# Side-chain replacements in an antibody Fv directed at an ASCH domain-containing protein

## The starting design

The starting design was an antibody Fv that sat against an ASCH domain-containing protein mainly through its long CDR-H3 loop.

Target: MTIKVNGKDVEAYRLIMRKTNALDILKGTKKIEIRDFSKTYGDMFIDPEKEKVYLKKMEEPDFEYIDKNGVAECDKIYKDTKYIYFTNYNNSWDLVAEIEQIFMLWFTDDDMEFLSKELNFHDLEESYKEYKANGHDDNEDGTPAFFAIELKGVVSHRGLA

Starting Fv: VH: QVQLVQSGAEVKKPGSSVKVSCKASGGTLDFAIIGWVRQAPGQGLEWVGSVLPLWDYTNYARKFQGRVTITADKSSNIAYMELTSLRFEDTAVYYCARMGNPIYISPRRKKTKNNTVWGQGTTVTVSS VL: QSALTQPPSASGSPGQSVTISCTGTYNDDEPLALVSWYQQHAGKVPKLMIFENSKRPSGVPDRFSGSKSGNTASLTVSGLQAEDEADYYCSSLKFRSLYMVFGGGTKLTVL

In silico complex, binder last:
């Protein structure tokens, strides 16, 4: 969707969120938003032309999944959109946040450790325990579980006081 | 770990059809590339076709184009391969396999993980 | 259509090393990018031995190693053992078309 930021038209993702989570973003206590790795969010976040380039690159003889700086090549396929417009179903409030980055997140010990230690993010820990308790192996690979959206900061808000 | 369990052996007449199922447990098929591979007696592995359920993508080997249909049912976590107009040379073991190279890999992954799972195979015998 | 070329057979004595080659043409039609190697004993399902050109799954001994240079991949089996006698297949995936490519297979005999 197109929104105004500092008087300029910019692209933003439109996401529905509970008001309590939006207040936590406004306070600065919530810095990461989680969405299912699904067709709905894949169609929203992934640039189809960048994905084509990625899939072509995977066919090259010297392809590596991770570049020399430790960045996953698959995390380079997102649209250039830098903002999220959060609201509820009836638009009684809104919040615009700037995106730091979007990355794919696996439901694995390594990814949960990364979230906890590097990003101080713990919201998925109970769900991960249940996932493992239901007999799922932490080497369930090849399939991300989520898109993780790291927020840089709040740009504007309405109706959240 | 993901496991793939295929339907049982089939004996078919020439000109008929067969539909082989591949049910996943311990994980979903939605985001994986599922390949169908056959092996005739004493022969090598031959790709039949693939599906990626997430994007509703399918592709078939040219040899089977027009005779094969590969589908996936996300709600039941089952992939299917249907081969029509059966011939004697279609006698083979038919495998479903989750691909050995994933599309996406976590940059936080510290240990090498096995990415390939094969079904047990389904023997299809075409005889009169 | 696409083909990966493997020698039809290879052999070695116990304790020796054997290398099996897999050659393809790098282009839009026949890419050789991320290579996997499968071991298949008679009457068994294929078993993944190498993925992503050189990585070993858990439970595969380190005497199995993979490498790739240009359009040629290699599987090396060192310290050859009797149980290594099997058929070995290389494969590659064309991700844009979901097209799998298999080599013709190599029968490894342990003398």
């Amino acid at each position: 969707m197109t929104i105004k930021v500092n008087g300029k038209d910019v692209e933003a993702y439109r996401l529905i969120m509970r008001k309590t989570n939006a207040l936590d973003i406004l306070k600065g206590t919530k810095k990461i938003e989680i969405r299912d790795f699904s067709k709905t969010y894949g169609d929203m976040f992934i640039d189809p032309e960048k994905e084509k380039v990625y899939l072509k690159k995977m066919e090259e003889p010297d392809f590596e999944y991770i570049d020399k700086n430790g960045v996953a090549e698959c995390d380079k396929i997102y649209k250039d959109t830098k903002y999220i417009y959060f609201t509820n179903y009836n638009n009684s409030w809104d919040l615009v946040a700037e995106i730091e980055q979007i990355f794919m997140l696996w439901f694995t010990d390594d990814d949960m450790e990364f979230l906890s230690k590097e990003l101080n993010f713990h919201d998925l820990e109970e769900s991960y325990k249940e996932y493992k308790a239901n007999g799922h192996d932490d080497n369930e690979d090849g399939t991300p579980a989520f898109f993780a959206i790291e927020l840089k900061g709040v740009v504007s808000h309405r109706g959240l006081a | 770990q993901v496991q793939l369990v295929q339907s049982g052996a089939e004996v078919k007449k020439p000109g008929s059809s067969v539909k082989v199922s591949c049910k996943a447990s311990g994980g979903t098929l939605d985001f994986a590339i599922i390949g169908w591979v056959r092996q005739a007696p004493g022969q090598g592995l031959e790709w039949v076709g693939s599906v990626l359920p997430l994007w509703d993508y399918t592709n078939y080997a040219r040899k089977f184009q027009g005779r094969v249909t590969i589908t996936a049912d996300k709600s039941s976590n089952i992939a299917y391969m249907e081969l029509t107009s059966l011939r004697f040379e279609d006698t083979a073991v038919y495998y479903c396999a989750r691909m050995g190279n994933p599309i996406y890999i976590s940059p936080r992954r510290k240990k090498t993980k096995n990415n390939t799972v094969w079904g047990q195979g389904t023997t299809v015998t075409v005889s009169s | 259509q696409s083909a990966l070329t493997q020698p039809p057979s290879a052999s070695g004595s116990p304790g020796q090393s054997v290398t099996i080659s897999c050659t393809g043409t790098y282009n839009d039609d026949e890419p050789l990018a991320l290579v996997s190697w499968y071991q298949q004993h008679a009457g068994k399902v294929p078993k993944l031995m190498i993925f992503e050109n050189s990585k070993r799954p858990s439970g595969v001994p380190d005497r199995f190693s993979g490498s790739k240079s240009g359009n040629t991949a290699s599987l090396t089996v060192s310290g050859l053992q009797a149980e290594d006698e099997a058929d070995y297949y290389c494969s590659s995936l064309k991700f844009r078309s979901l097209y799998m490519v298999f080599g013709g297979g190599t029968k490894l005999t342990v003398l």

All structures and outcomes described here were computed, and none was measured experimentally. Numbering is sequential along each chain. Binder residues are marked VH or VL, and unmarked residues belong to the target.

VH Y104 lay among F37, Y54, C74, M104, W106 and P144 and hydrogen-bonded to E51. Nearby, VH R98, VH R108 and VH K110 formed salt bridges with D141, D111 and E113, respectively, while CDR-L1 rested against E59 and Y65. Each subsequent design was built on and compared with the best so far, termed the template.

## VH R98N + VH K110R + VL Y26F + VL F95R

With these four replacements, the complex was predicted to be far less stable. In CDR-H3, VH N98 lost the salt bridge to D141. The pose shifted, and new bridges from VH R110 to D110 and from VL R95 to E59 apparently did not compensate. VL F26 made no lasting contact.

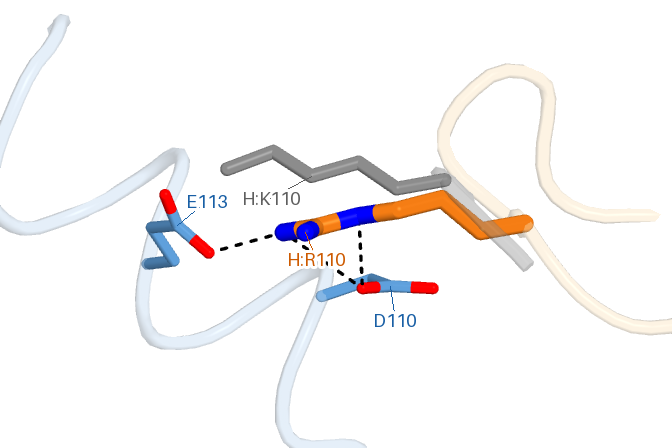
VH K110R beside D110 and E113, with the old side chain gray, the new one orange and target residues blue. In every panel, a dashed line is a polar contact in that particular model; the text counts only contacts that most of the models share.

## VH W55F + VL K94S + VL F95Y

After these replacements, the binder showed a loss in predicted affinity. VH F55 in CDR-H2 packed against F37 and S38, where tryptophan had made no steady contact, and both CDR-L3 positions stayed unengaged. The contacts did not explain the loss.

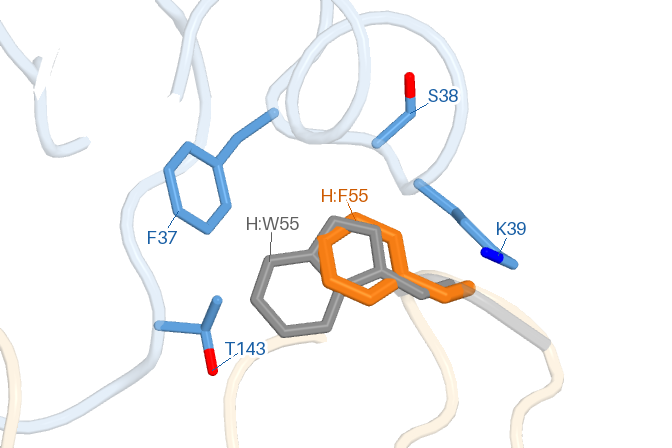
VH W55F near F37, S38, K39 and T143.

## VH Y104I + VH N115E + VL Y26V + VL K94R

According to the prediction, this variant bound worse than the template. VH I104 kept part of the hydrophobic packing but lost F37, Y54 and the E51 hydrogen bond, a plausible cost of removing the phenolic ring. VH E115 exchanged packing on D141 for a bond through its backbone, and neither new VL residue engaged the target.

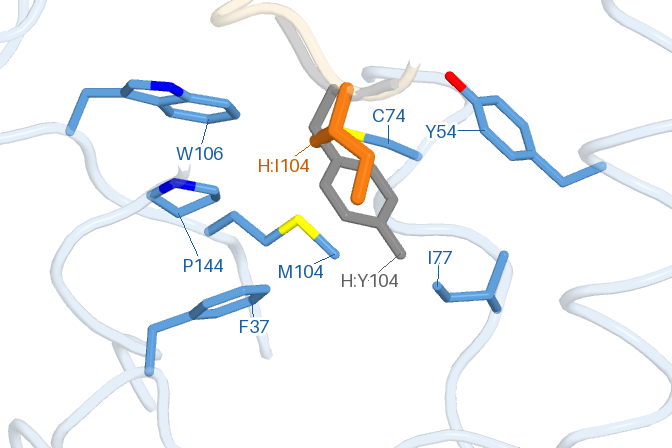
VH Y104I among F37, Y54, C74, M104, W106 and P144.

## VH W55L

For the VH W55L variant, predicted binding deteriorated. Neither side chain contacted the target steadily, so the interface offered no direct explanation.

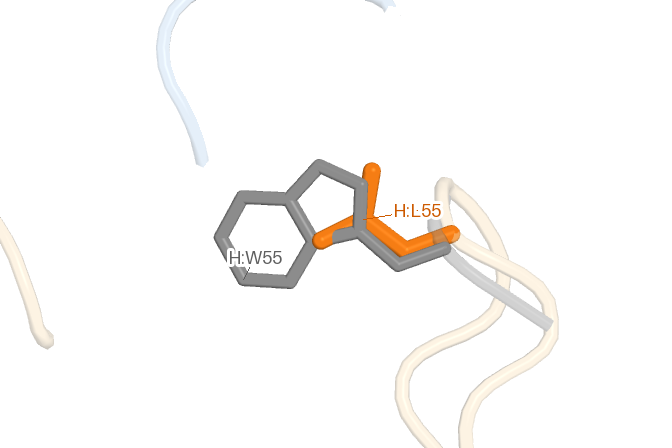
VH W55L, with no target residue close enough to be drawn.

## VH F31Q + VH Y104V + VH I105Y

These replacements rendered the binder less potent in the model. VH Q31 in CDR-H1 gained a backbone bond with T143 and packing on A145, and VH Y105 retained Y65. However, VH V104 gave up F37, Y54 and E51, as isoleucine had, and VH N115 came away from D141.

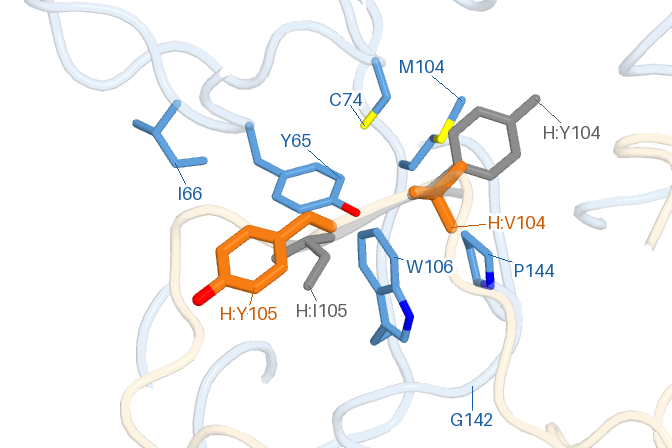
VH Y104V + VH I105Y near Y65, C74, M104, W106 and P144.

## VH Y104R + VH S106E + VH R108Y + VL L32F

Carrying these replacements, the binder formed a much weaker predicted interaction. VH R104 only grazed W106, VH E106 lost both W106 and D111, and VH Y108 gave up M104, D111 and F114. The pose moved, detaching VH K110, while VL F32 remained unengaged. Placing a charge in the hydrophobic pocket while disrupting the pairing with D111 probably undermined the loop's anchorage.

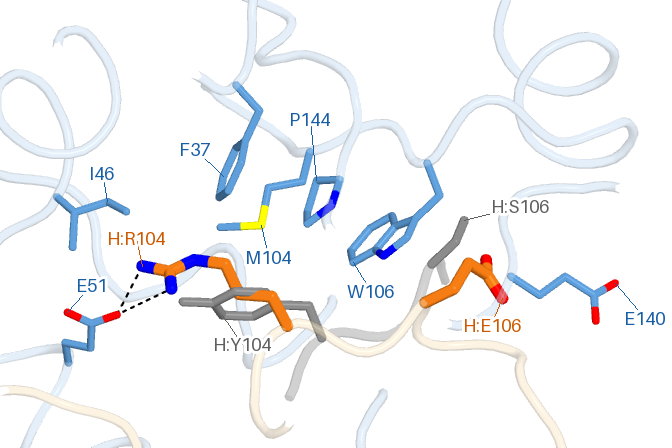
VH Y104R + VH S106E near F37, E51, M104 and W106.

## VH F31H

With VH F31H, the modelled complex was less stable. Phenylalanine had only brushed G142, T143 and P144, whereas histidine packed on N139 and A145 and bonded to T143 through its backbone. These added contacts left the decline unexplained.

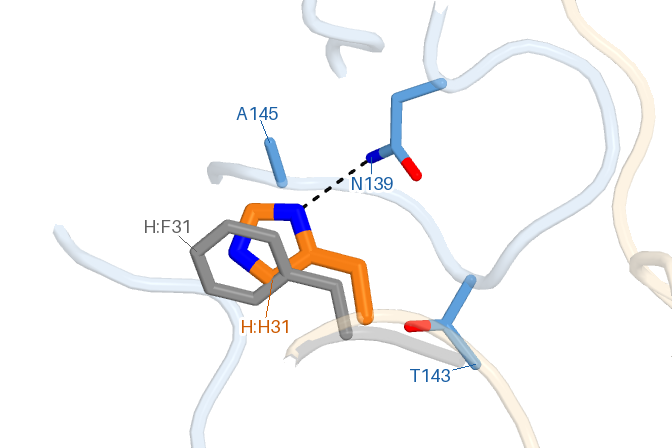
VH F31H beside N139, T143 and A145.

## VH Y104A

After VH Y104A, predicted affinity fell. Alanine reached only C74 and W106, losing the remaining packing and the E51 hydrogen bond. This single replacement isolated the tyrosine's contribution and suggested that the pocket needed a large ring with a polar tip.

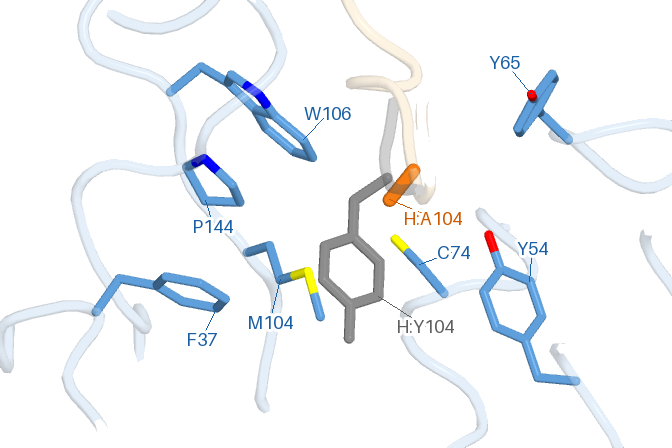
VH Y104A among F37, Y54, C74, M104, W106 and P144.

## VH N101K

The VH N101K variant was predicted to bind worse. At this previously unengaged CDR-H3 position, lysine hydrogen-bonded to Y65. The pose shifted, bringing VH W55 onto I46 and taking VH N115 off D141, and this rearrangement may have outweighed the new bond.

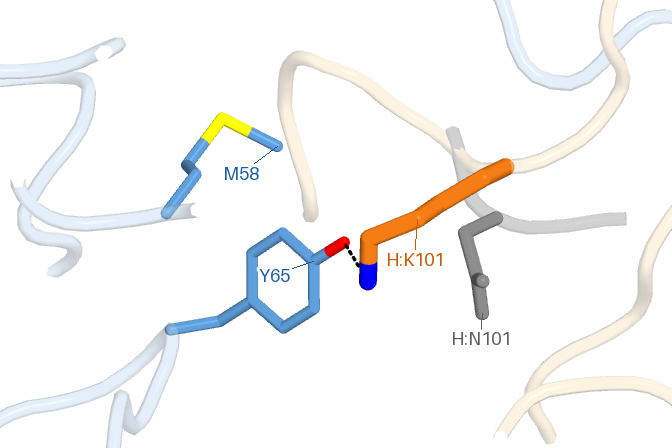
VH N101K near M58 and Y65.

## VH L54F + VH R98S + VH P102L + VL F95H

For this variant, computed binding deteriorated sharply. VH F54 packed more fully on F37, VH L102 preserved the backbone bond to Y65, and VL H95 stayed unengaged. The evident loss was the D141 salt bridge, which made VH R98S the likeliest cause, although it was not isolated.

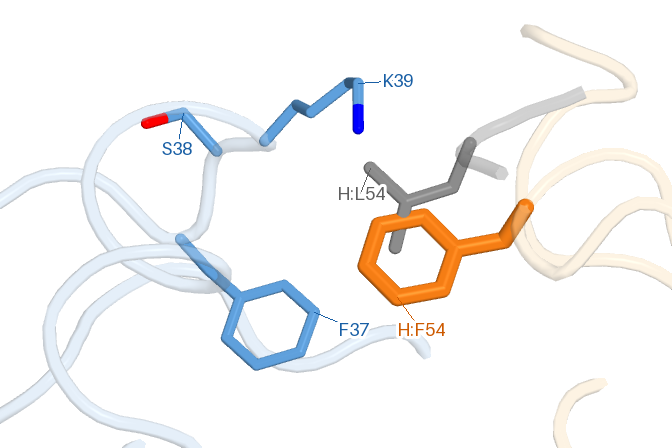
VH L54F beside F37, S38 and K39.

## VH L54P + VH R98H + VH Y104K + VL D28N

These replacements left the binder far less potent in the model. VH K104 kept most of the packing and paired with E51 but lost Y54, and partly burying its charge may have been costly. VH H98 and VH N115 both lost D141. VH P54 made only glancing contacts, and VL N28 made no steady ones.

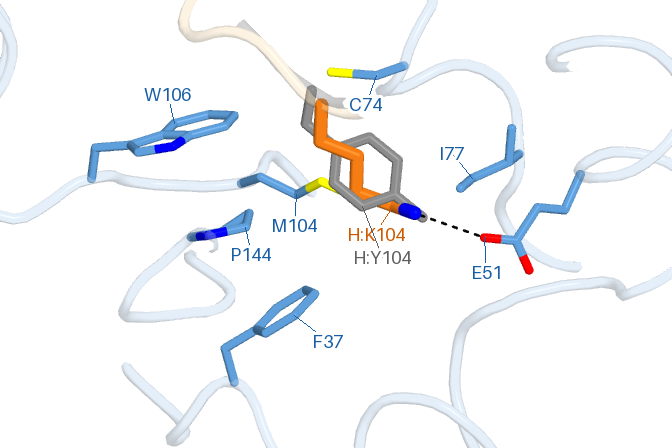
VH Y104K among F37, E51, C74, M104, W106 and P144.

## VH R98S + VH R108E + VH R109E

Carrying these replacements, the binder formed a far weaker modelled interaction. VH S98 lacked the D141 bridge, and VH E108, no longer paired with D111, put a negative charge beside D110 and D111. Although VH E109 bonded to N139, the pose shifted and VH S106 lost D111. Removing three arginines probably suited this acidic surface poorly.

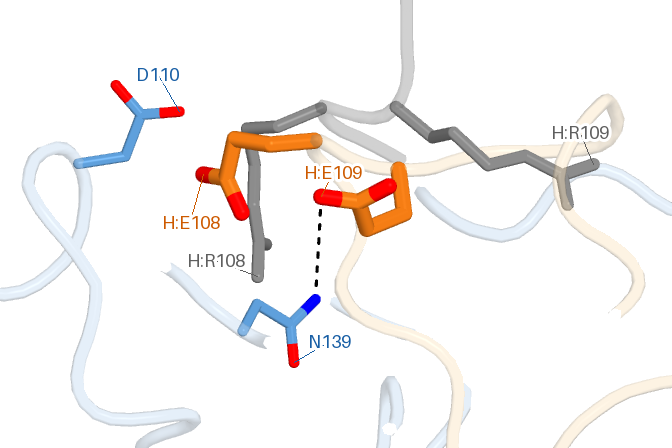
VH R108E + VH R109E near D110 and N139.

## VL A33N

With VL A33N, the complex was predicted to be more stable, and this design became the template. The CDR-L1 alanine had only grazed E59, whereas asparagine packed on L55 in the same target helix. VH Y57 also settled against K39. The longer side chain may have improved the fit along this helix.

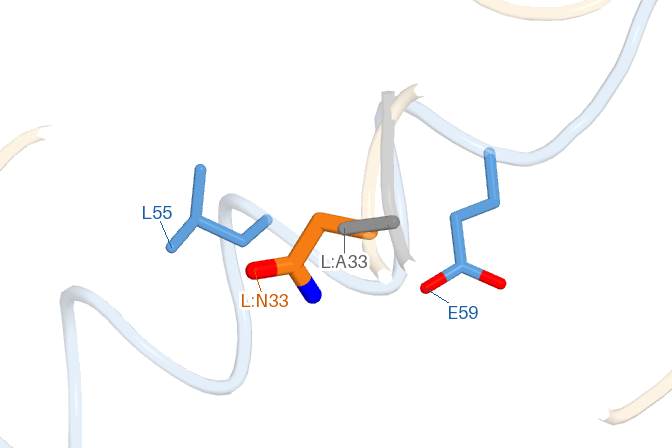
VL A33N beside L55 and E59.

## VH A32Y + VH T112V + VL F95Y + VL R96A

After these replacements, predicted affinity rose, and all four were carried forward. VH Y32 packed on D141 and bonded to its backbone, where alanine had made no steady contact, while VH V112 lost a marginal contact with E140.

In a shifted pose, VL Y95 moved from T143 to L55, M58 and E59. VL A96 gave up the template's salt bridges with D43 and E51 for packing on L55 and K56, and both VL residues bonded to E59 through their backbones. Seating CDR-L3 along the helix may have helped, but no replacement could be credited individually.

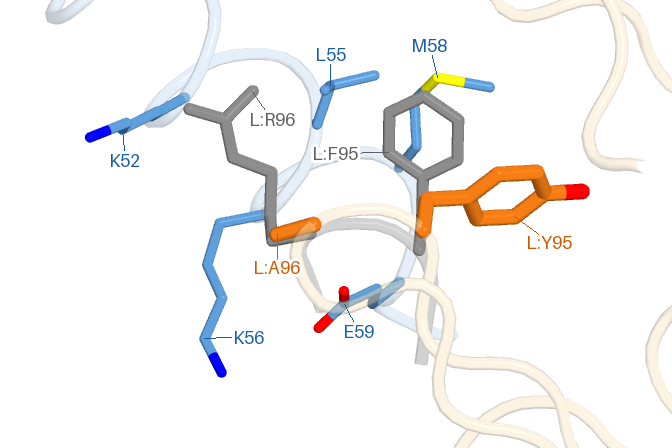
VL R96A + VL F95Y near K52, L55, K56, M58 and E59.

## VL E30D

According to the prediction, the VL E30D variant bound about as well as the template, which was retained. The shorter CDR-L1 side chain lost a salt bridge with K56, while VH Y32 gained a hydrogen bond to D141. The bridge was either dispensable or offset by that gain.

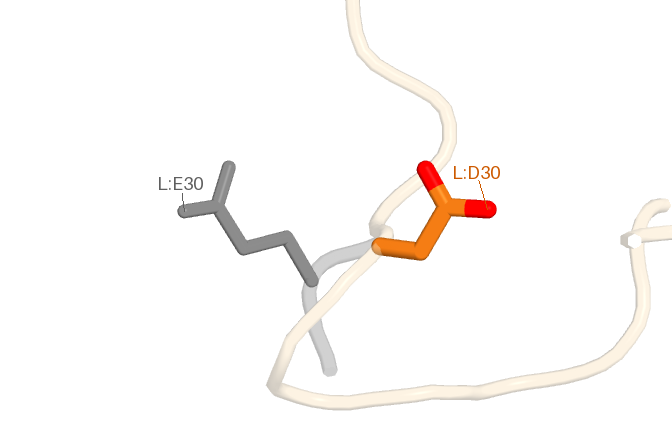
VL E30D, with no target residue close enough to be drawn.

## VH W55L + VH Y57K + VH I103L

For this variant, predicted binding improved, making it the template. VH L55 packed on F37 and S38, whereas the template's tryptophan had engaged I46 and E51. VH K57 lost a slight contact with E51, and VH L103 retained Y54 and L55. The pose shifted, bringing VH T28 and VH F31 onto Y131. Because VH W55L alone had been unfavorable earlier, the gain probably depended on its companions or on the altered template.

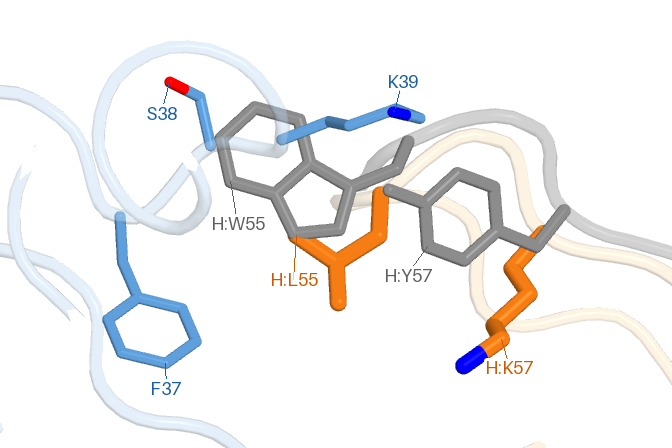
VH W55L + VH Y57K near F37, S38 and K39.

## VH F31N + VH I105V + VL K94S

These replacements made the binder much less potent in the model and were not kept. VH N31 preserved the backbone bonds with T143 but lost packing on Y131, N139 and A145, suggesting that the phenyl ring had mattered. VH V105 still met Y65, and VL S94 remained unengaged. Elsewhere, VH L54 lost F37, VH L103 lost L55, and VH Y104 lost its bond to E51.

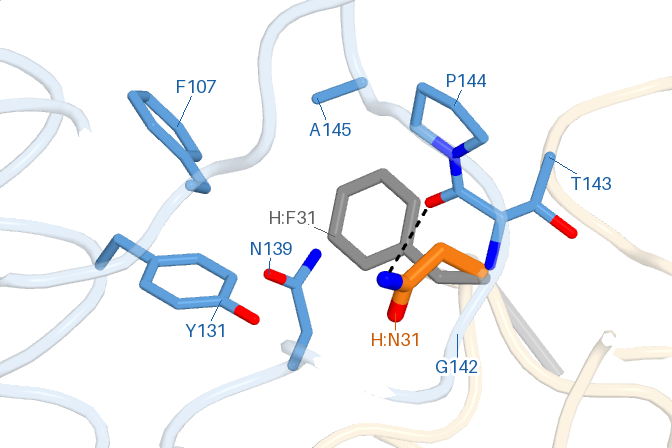
VH F31N among Y131, N139, T143 and A145.

## The final design

The best design combined VH A32Y + VH W55L + VH Y57K + VH I103L + VH T112V with VL A33N + VL F95Y + VL R96A. It was predicted to bind far better than the starting Fv.

Final Fv: VH: QVQLVQSGAEVKKPGSSVKVSCKASGGTLDFYIIGWVRQAPGQGLEWVGSVLPLLDKTNYARKFQGRVTITADKSSNIAYMELTSLRFEDTAVYYCARMGNPLYISPRRKKVKNNTVWGQGTTVTVSS VL: QSALTQPPSASGSPGQSVTISCTGTYNDDEPLNLVSWYQQHAGKVPKLMIFENSKRPSGVPDRFSGSKSGNTASLTVSGLQAEDEADYYCSSLKYASLYMVFGGGTKLTVL

Its confidently modelled interface was carried by VH. CDR-H3 kept its central contacts, CDR-H1 spread along the target from Y131 to A145, and VH R98 now paired with D137.

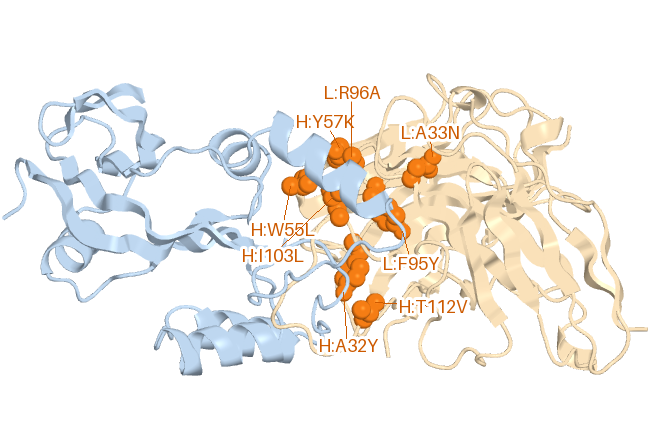
The final complex, with the target pale blue, the binder pale orange and side chains that differ from the start as orange spheres.

## What the target asked of a binder

The predictions favored tyrosine at VH 104, filling the hydrophobic pocket and reaching E51. Every design with a smaller or charged residue there fared worse. They also favored basic residues facing the acidic surface, with arginine at VH 98 and VH 108, although these were only replaced in combinations. VH S106 and VH K110 supported the same contact with the helix bearing D110, D111 and E113.

Around this core, the predictions favored phenylalanine at VH 31 over polar alternatives, and asparagine over alanine at VL 33. Tyrosine at VH 32, leucine at VH 55, and tyrosine and alanine at VL 95 and VL 96 were supported only within combinations. The changes to avoid were shrinking or charging VH 104, removing those arginines, placing a negative charge beside D110 and D111, and putting lysine at VH 101. An added contact did not by itself ensure stronger predicted binding.